User: A tryptophan sits on a loop at this site on the target, calpastatin. How does my 73-residue minibinder meet it?

Target: MREEGNLDGLERFVQAQEGSYARALQEIKNGRKTSHWMWYIFPQLSGLGHSQTARYYAIRDRAEAAAYMAHPVLGSRLLEISSELLKLKSSDAREIMGWPDDLKLKSSMTLFGLVSREPVFRQVLEQYFGGEEDQYTVQAISRQADVFK

Starting binder: SPMTKEEEKEFLLDLLDLLVWEKRYFVDQIRKEKRNGGDSPAAQPIIRSLRARIAIVVILMRMVKKRLKELSQ

This is the structural model for those sequences.
């Protein structure tokens, strides 16, 4: 059964991914993102985007990121597609994702690395970003931890 | 030819997002230059150039935000 905290907010990701996840996965396996799916396949913490689409798919806080990872479909998919990035011979996120989606990938992997025990997110940061984290995300999640203790 | 208000608003929001990501890229490049060669004669012109690019991006962001505010009136 799903956790209480993921009943309503996460459906937007499930709906967006119904027609696009298989394509996103294949593009990553091929080593080049060629279509538009960044916001709902590699979600980022709120506050980074101003467009209607960016705000709609923004992860609100630490609790929603944790609920996303606990979601049986969404969590499994994020693990799968992130693991495919590790299989690529490249260490150049811009080659795979293009600009600025390479920086969005950094932000997404930082977010989920802070709320999950799964090693894949930190491993993506190591392979493509020298282990550097997105500082906005680190700082914003730190402030939220003070509230949610 | 001219865009509708709604079309212009969506374009400006997309542009603002690109400018935010571009600013973040230049800030990260400054951090890298400071770690690798901070006080060296070779690093200083690079850091100054990056700061100038950030200043331009900030000006553009202000212009875009101003236009977005006008479109909401």
């Amino acid at each position: 059964m799903r956790e209480e905290g993921n009943l309503d907010g996460l459906e937007r990701f499930v709906q967006a991914q119904e027609g696009s996840y298989a394509r996103a996965l294949q593009e990553i396996k091929n080593g080049r993102k060629t279509s538009h799916w960044m916001w709902y396949i590699f979600p980022q913490l709120s506050g980074l985007g101003h467009s209607q689409t960016a705000r709609y798919y923004a992860i609100r806080d630490r609790a929603e990121a944790a609920a996303y990872m606990a979601h049986p479909v969404l969590g499994s998919r994020l693990l799968e597609i992130s693991s495919e990035l590790l299989k690529l011979k490249s260490s150049d996120a811009r080659e795979i994702m293009g600009w600025p989606d390479d920086l969005k990938l950094k932000s997404s992997m930082t977010l989920f690395g802070l709320v999950s025990r799964e090693p894949v997110f930190r491993q993506v940061l190591e392979q493509y970003f020298g282990g550097e984290e997105d500082q906005y995300t680190v700082q914003a999640i730190s402030r939220q931890a003070d509230v949610f203790k | 030819s001219p865009m509708t208000k709604e079309e212009e608003k969506e374009f400006l929001l997309d542009l603002l997002d690109l400018l935010v990501w571009e600013k973040r890229y230049f800030v990260d490049q400054i951090r890298k230059e400071k770690r690798n060669g901070g006080d060296s004669p070779a690093a200083q012109p690079i850091i100054r150039s990056l700061r100038a690019r950030i200043a331009i991006v900030v000006i553009l962001m202000r212009m875009v935000k101003k236009r977005l505010k006008e479109l909401s009136q």

Advisor: The structures and binding outcomes here are all predictions, with no measured affinities behind them. That tryptophan, Trp99, meets Leu18 and Glu22 on the binder's first helix. Binder Trp21 lies among target Leu48, Pro100, Leu103 and Lys104, while binder Asp17 hydrogen-bonds to the target loop carrying His50 and Ser51. Farther along, the helix makes salt bridges to target Lys106, Glu132 and Asp134.

User: Call the best design so far the reference. What do the binder swaps W21Q, E22Y and Y25F do?

Advisor: They are predicted to impair binding. The variant has no reliable placement, so its new contacts are unknown. Losing the broad ring of binder Trp21 is a plausible cause, but its neighbours against target Trp99 and Leu103 change too.

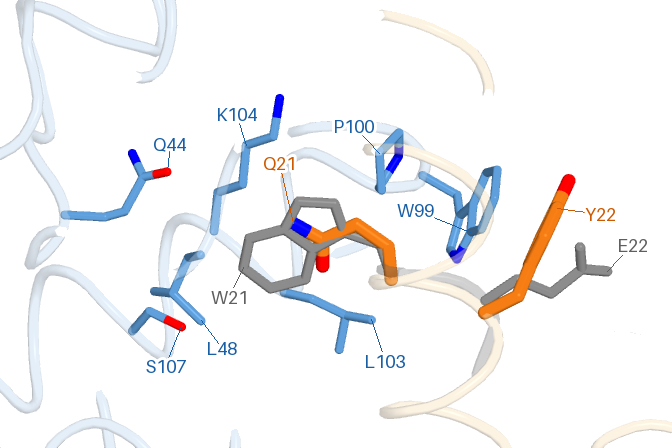
W21Q and E22Y overlaid on the earlier pose near target Trp99 and Leu103, with old side chains gray, new ones orange and target residues blue. The close-ups each come from a single predicted structure, whose polar contacts are dashed; the discussion ignores those that don't recur across predictions.

User: What about L16M, R24I and Y25A?

Advisor: This variant is predicted to improve binding greatly and becomes the reference. Methionine keeps leucine's contact with target His50. Isoleucine gives up arginine's salt bridge to target Asp134 and grazes Leu48, while alanine retains little of tyrosine's contact with target Leu103. Binder Arg31 now meets target Gln135. Shedding two bulky side chains may let the helix settle better, though no swap is isolated.

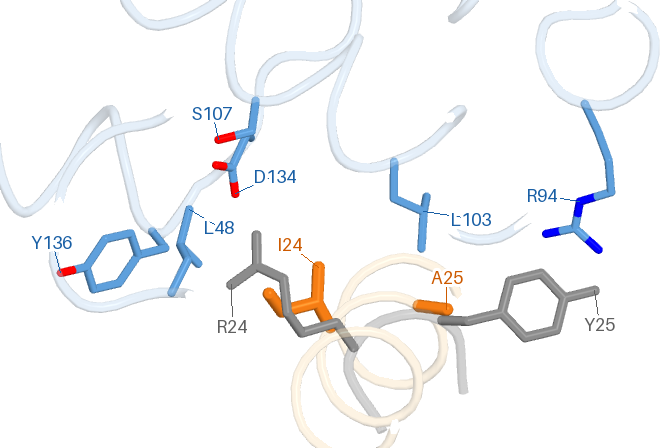
R24I and Y25A near target Leu48, Leu103 and Asp134.

User: And V20I, A25Y and D28A?

Advisor: They are predicted to impair binding severely, leaving no dependable pose. Bulk grows where the binder only skims target Leu48, His50 and Leu103, and the acid paired with target Lys106 disappears. Either crowding or lost charge could matter.

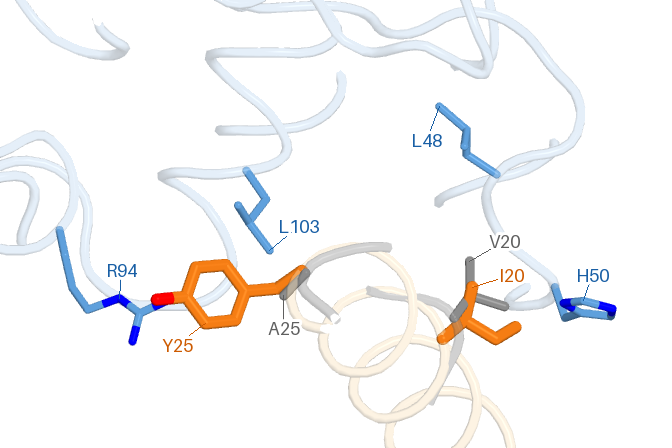
V20I and A25Y near target Leu48, His50 and Leu103.

User: How do L13A, M16L and D28A fare?

Advisor: The prediction is impaired binding. Binder position 13 shifts from target His50 to Ser51, and Leu16 still meets His50. Alanine at 28 cannot keep the salt bridge to target Lys106, a possible cost despite binder Asp17 regaining a hydrogen bond to His50.

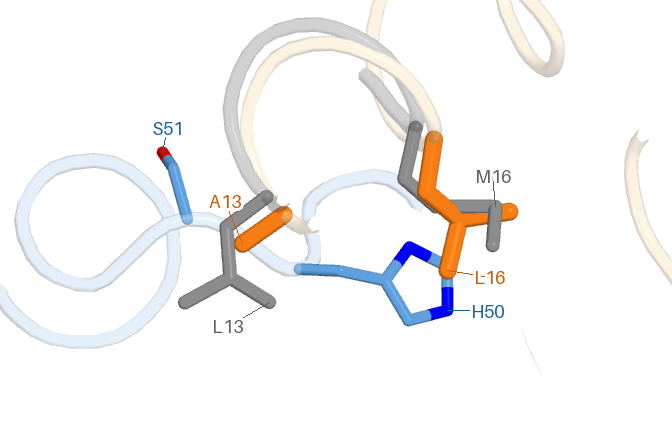
L13A and M16L beside target His50 and Ser51.

User: What happens with E22A and V27E?

Advisor: Binding is predicted to improve, making this the reference. Alanine touches target Trp99 less than glutamate does, and binder Glu27, like valine, has no steady partner. Binder Arg31 gains a salt bridge to target Glu132, although binder Asp28 also nears that acid. The new bridge, or removing a charge beside Trp99, may help.

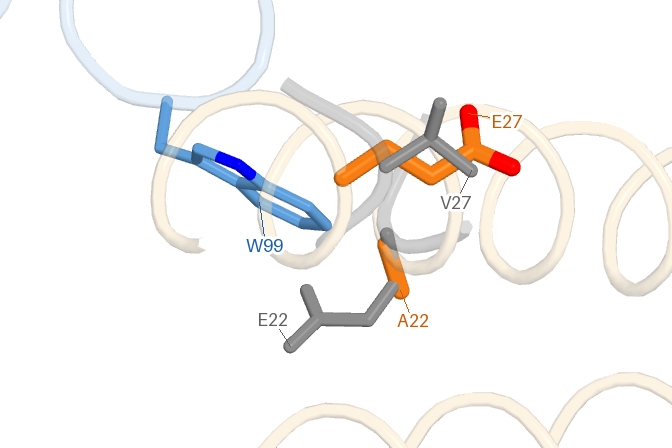
E22A and V27E with target Trp99.

User: Suppose the swaps are M16Y, W21Y and A25V?

Advisor: They are predicted to impair binding sharply, and the pose becomes uncertain. Tyrosine may fill binder Trp21's niche poorly despite being aromatic, but the side chains facing target His50 and Trp99 also grow.

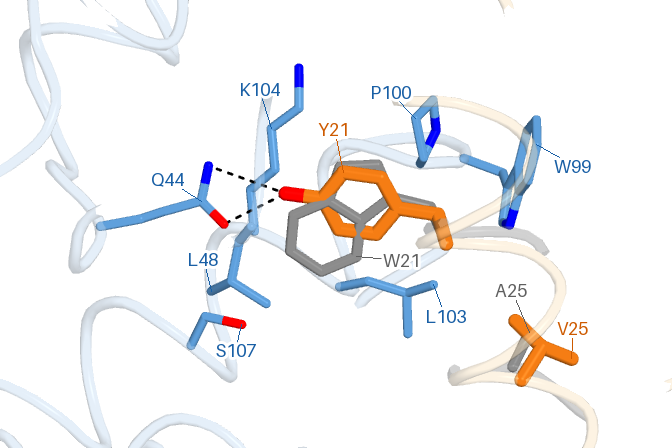
W21Y and A25V near target Trp99, Pro100 and Leu103.

User: What of L13Y, W21M and D28Y?

Advisor: Predicted binding is heavily impaired, with no trustworthy placement. Methionine is nonpolar but lacks the flat ring that rests against target Leu48 and Pro100. That may matter, alongside the changes facing target His50 and Lys106.

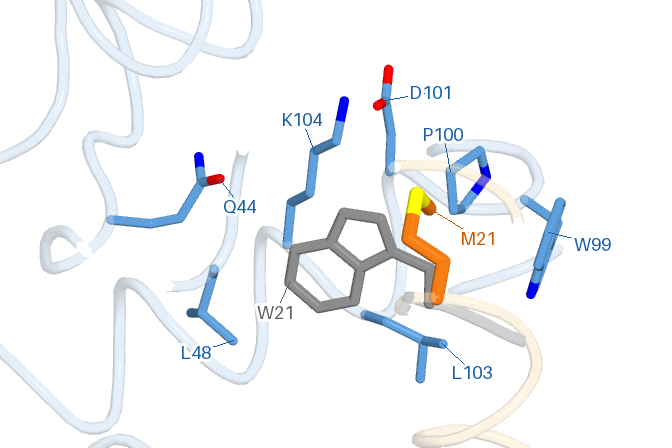
W21M overlaid on the earlier pose among target Leu48, Pro100, Leu103 and Lys104.

User: And M16L, I24R and A42E?

Advisor: These are predicted to impair binding greatly. Leucine still meets target His50, arginine lies closer against target Leu48 than isoleucine does, and binder loop position 42 stays out of contact. The contacts do not explain so large a drop, though arginine returns without its earlier salt bridge, perhaps leaving its charge poorly compensated.

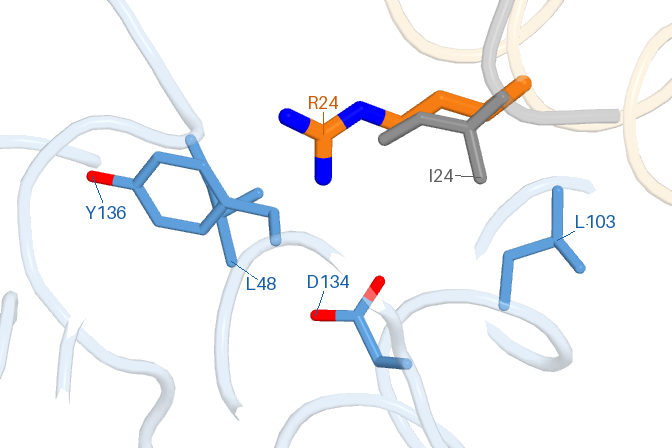
I24R near target Leu48 and Asp134.

User: How about W21Y, A22R and I24L?

Advisor: The variant is predicted to impair binding badly and cannot be placed reliably. Two light contacts, with target Trp99 and Leu48, are altered, but suspicion again falls on replacing the well-surrounded binder Trp21.

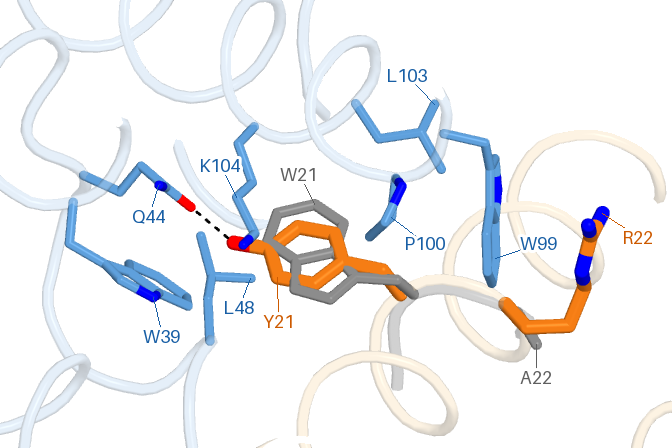
W21Y and A22R near target Leu48, Trp99 and Pro100.

User: What do D17L and R31D do?

Advisor: They are predicted to impair binding severely, with no settled pose. Leucine cannot reproduce binder Asp17's hydrogen bonds to the backbone of target His50 and Ser51. R31D also reverses the charge facing target Glu132, so either swap could be responsible.

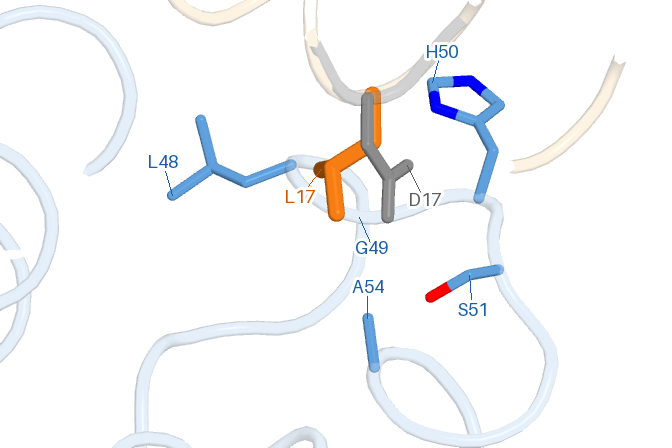
D17L overlaid on the earlier pose beside target Gly49, His50 and Ser51.

User: And E6Y, A22I and D28S?

Advisor: Together they are predicted to impair binding. Binder position 6 still just brushes target Gln52, and isoleucine makes fuller contact with target Trp99. Serine loses the salt bridge to target Lys106 and offers little in exchange, which may explain the decline.

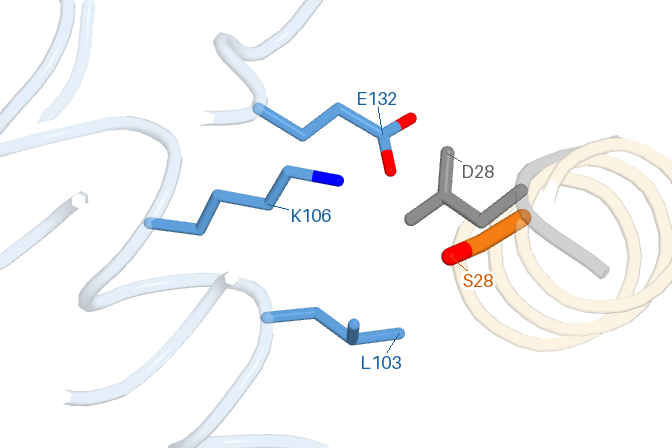
D28S near target Lys106 and Glu132.

User: What about L13H, D17L and V20A?

Advisor: Modelled binding is greatly impaired, and the placement is unresolved. All these positions face target His50 in the reference. Losing aspartate's hydrogen bonds is a likely cause, though it is not isolated.

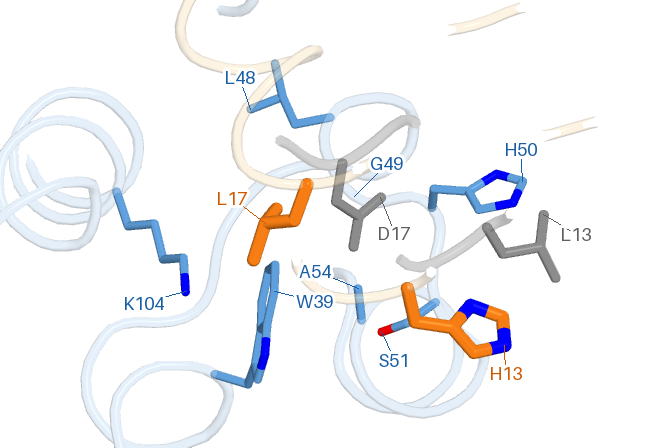
D17L and L13H near target His50 and Ser51.

User: How do L13D, A22Y and D28Y compare?

Advisor: Predicted binding is about unchanged, so the reference stays. Binder Asp13 keeps contact with target His50 and adds a salt bridge to Arg55, while binder Tyr22 leans against target Trp99. Binder Tyr28 trades its salt bridge for packing against target Leu103, Lys106 and Glu132. Gains and losses may cancel.

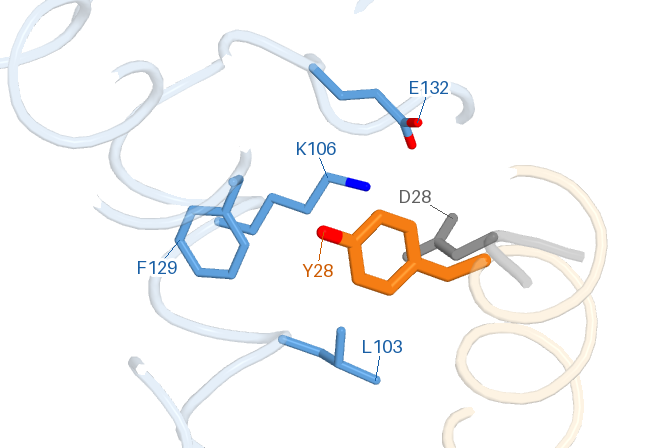
D28Y among target Leu103, Lys106 and Glu132.

User: And A22K, D28Y and R35Y?

Advisor: Binding is expected to stay roughly level, and the reference holds. Lysine rests against target Trp99, while binder position 35 loses its faint contact with target Glu132. Tyrosine at 28 again covers target Leu103 and Glu132, suggesting that a ring's surface can offset the missing salt bridge.

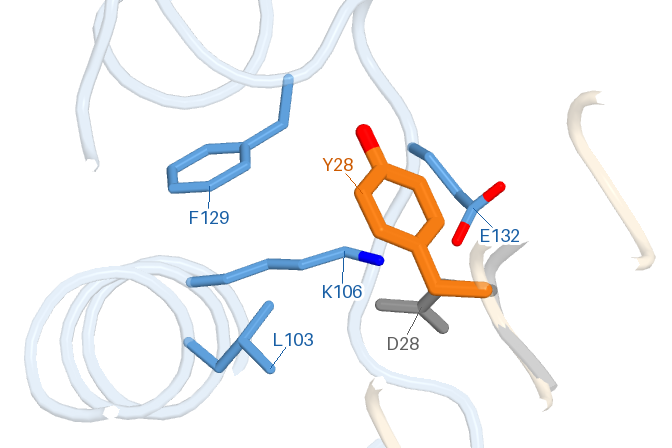
D28Y beside target Leu103 and Glu132.

User: What follows from D17Y, V20Q and I24L?

Advisor: They are predicted to impair binding sharply, and no credible pose emerges. Tyrosine may be too large for aspartate's place against the target loop, though both other swaps alter light contacts with target Leu48.

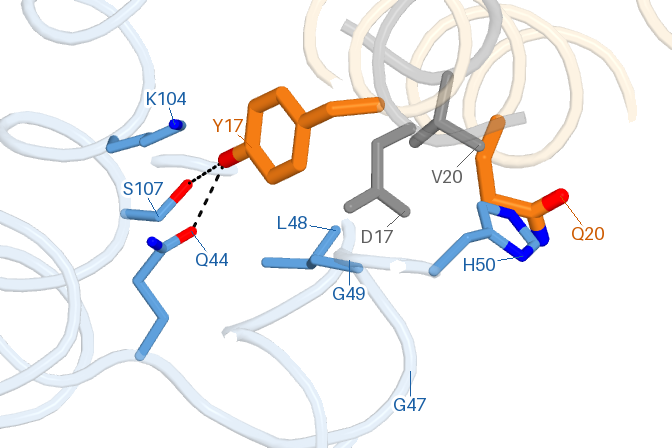
D17Y and V20Q near target Leu48, Gly49 and His50.

User: What if D17Y comes with L13N and V20M?

Advisor: That is also predicted to impair binding greatly, with the pose in doubt. Different companions around target His50 give the same result, strengthening the inference that binder Asp17's hydrogen bonds matter.

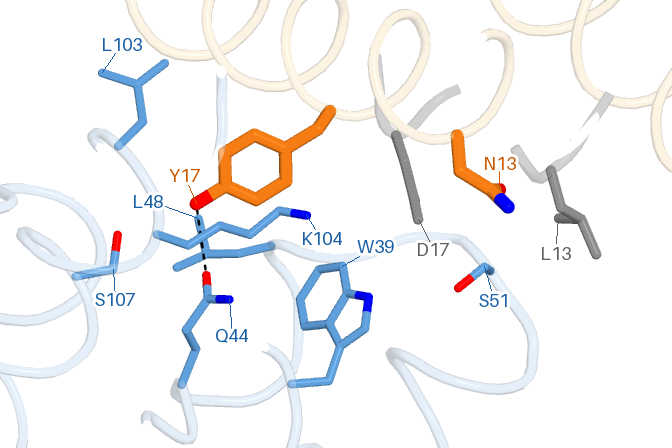
D17Y and L13N with target Leu48 and Ser51.

User: How about D14M, M16Y and D28E?

Advisor: This variant is predicted to impair binding. The swapped positions keep their contacts with target Ser51, His50 and Lys106, respectively. However, binder Asp17 loses its packing and side-chain hydrogen bond with Ser51, while binder Glu10 engages target Ser51 and Gln52. That rearrangement may be a poor trade.

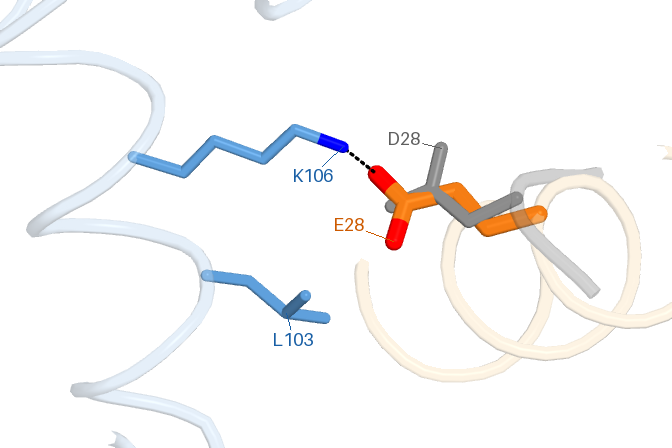
D28E near target Leu103 and Lys106.

User: And K32R, A42L and L68I?

Advisor: They are predicted to improve binding, giving a new reference. Where lysine has no steady partner, binder Arg32 lies against target Glu132 and forms a salt bridge, though it also nears the positive Lys106. Binder Arg31 gives up its own bridge, and Leu18 gains contact with target Pro100. Arginine's broad charged tip plausibly helps, but binder positions 42 and 68, both off the interface, could contribute indirectly.

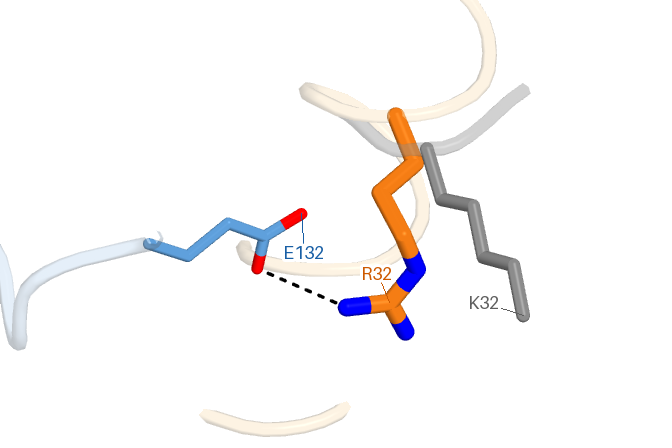
K32R beside target Glu132.

User: What do D17H and R32K do?

Advisor: The pair is predicted to impair binding severely, without a reliable pose. Histidine is polar but may not fit the target loop as aspartate does, and the arginine bridging to target Glu132 is removed as well.

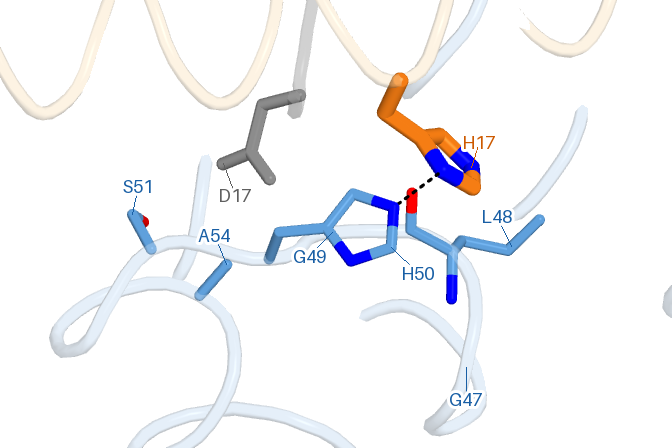
D17H beside target Gly49, His50 and Ser51.

User: Which design comes out best overall?

Advisor: The one carrying L16M, E22A, R24I, Y25A, V27E, K32R, A42L and L68I, which together are predicted to improve binding greatly over the start.

Final binder: SPMTKEEEKEFLLDLMDLLVWAKIAFEDQIRREKRNGGDSPLAQPIIRSLRARIAIVVILMRMVKKRIKELSQ

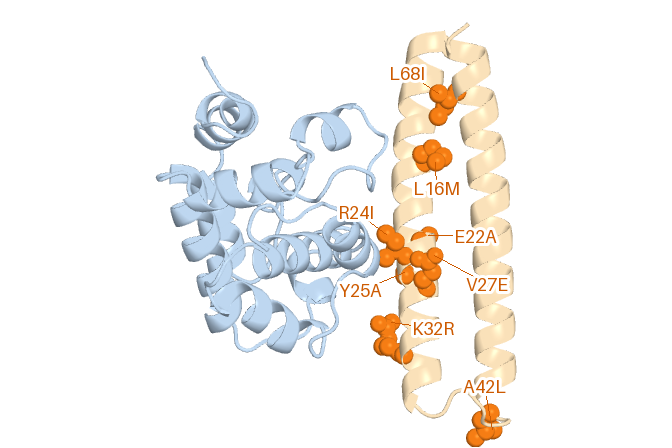
The final complex, with the target pale blue, the binder pale orange and side chains that differ from the start as orange spheres.

User: So what does this target want from a binder?

Advisor: The predictions favor a helix with two apparent anchors: Asp17, hydrogen-bonding to target His50 and Ser51, and Trp21, nestled among target Leu48, Pro100, Leu103 and Lys104. Every variant replacing either loses its pose, although each carries other swaps too.

Around them, the favored binder side chains are nonpolar: Leu13 and Met16 against target His50, and Leu18 and Ala22 against target Trp99, though position 22 can accommodate larger residues. Farther along, complementary charges are favored, with binder Asp28 facing target Lys106, and binder Arg32 and Arg35 facing target Glu132.

More tentatively, the predictions favor Ile24 and Ala25 in the binder over arginine and tyrosine. Tyrosine can be tolerated at 28, but they argue against small neutral residues there, and above all against replacing Asp17 or Trp21.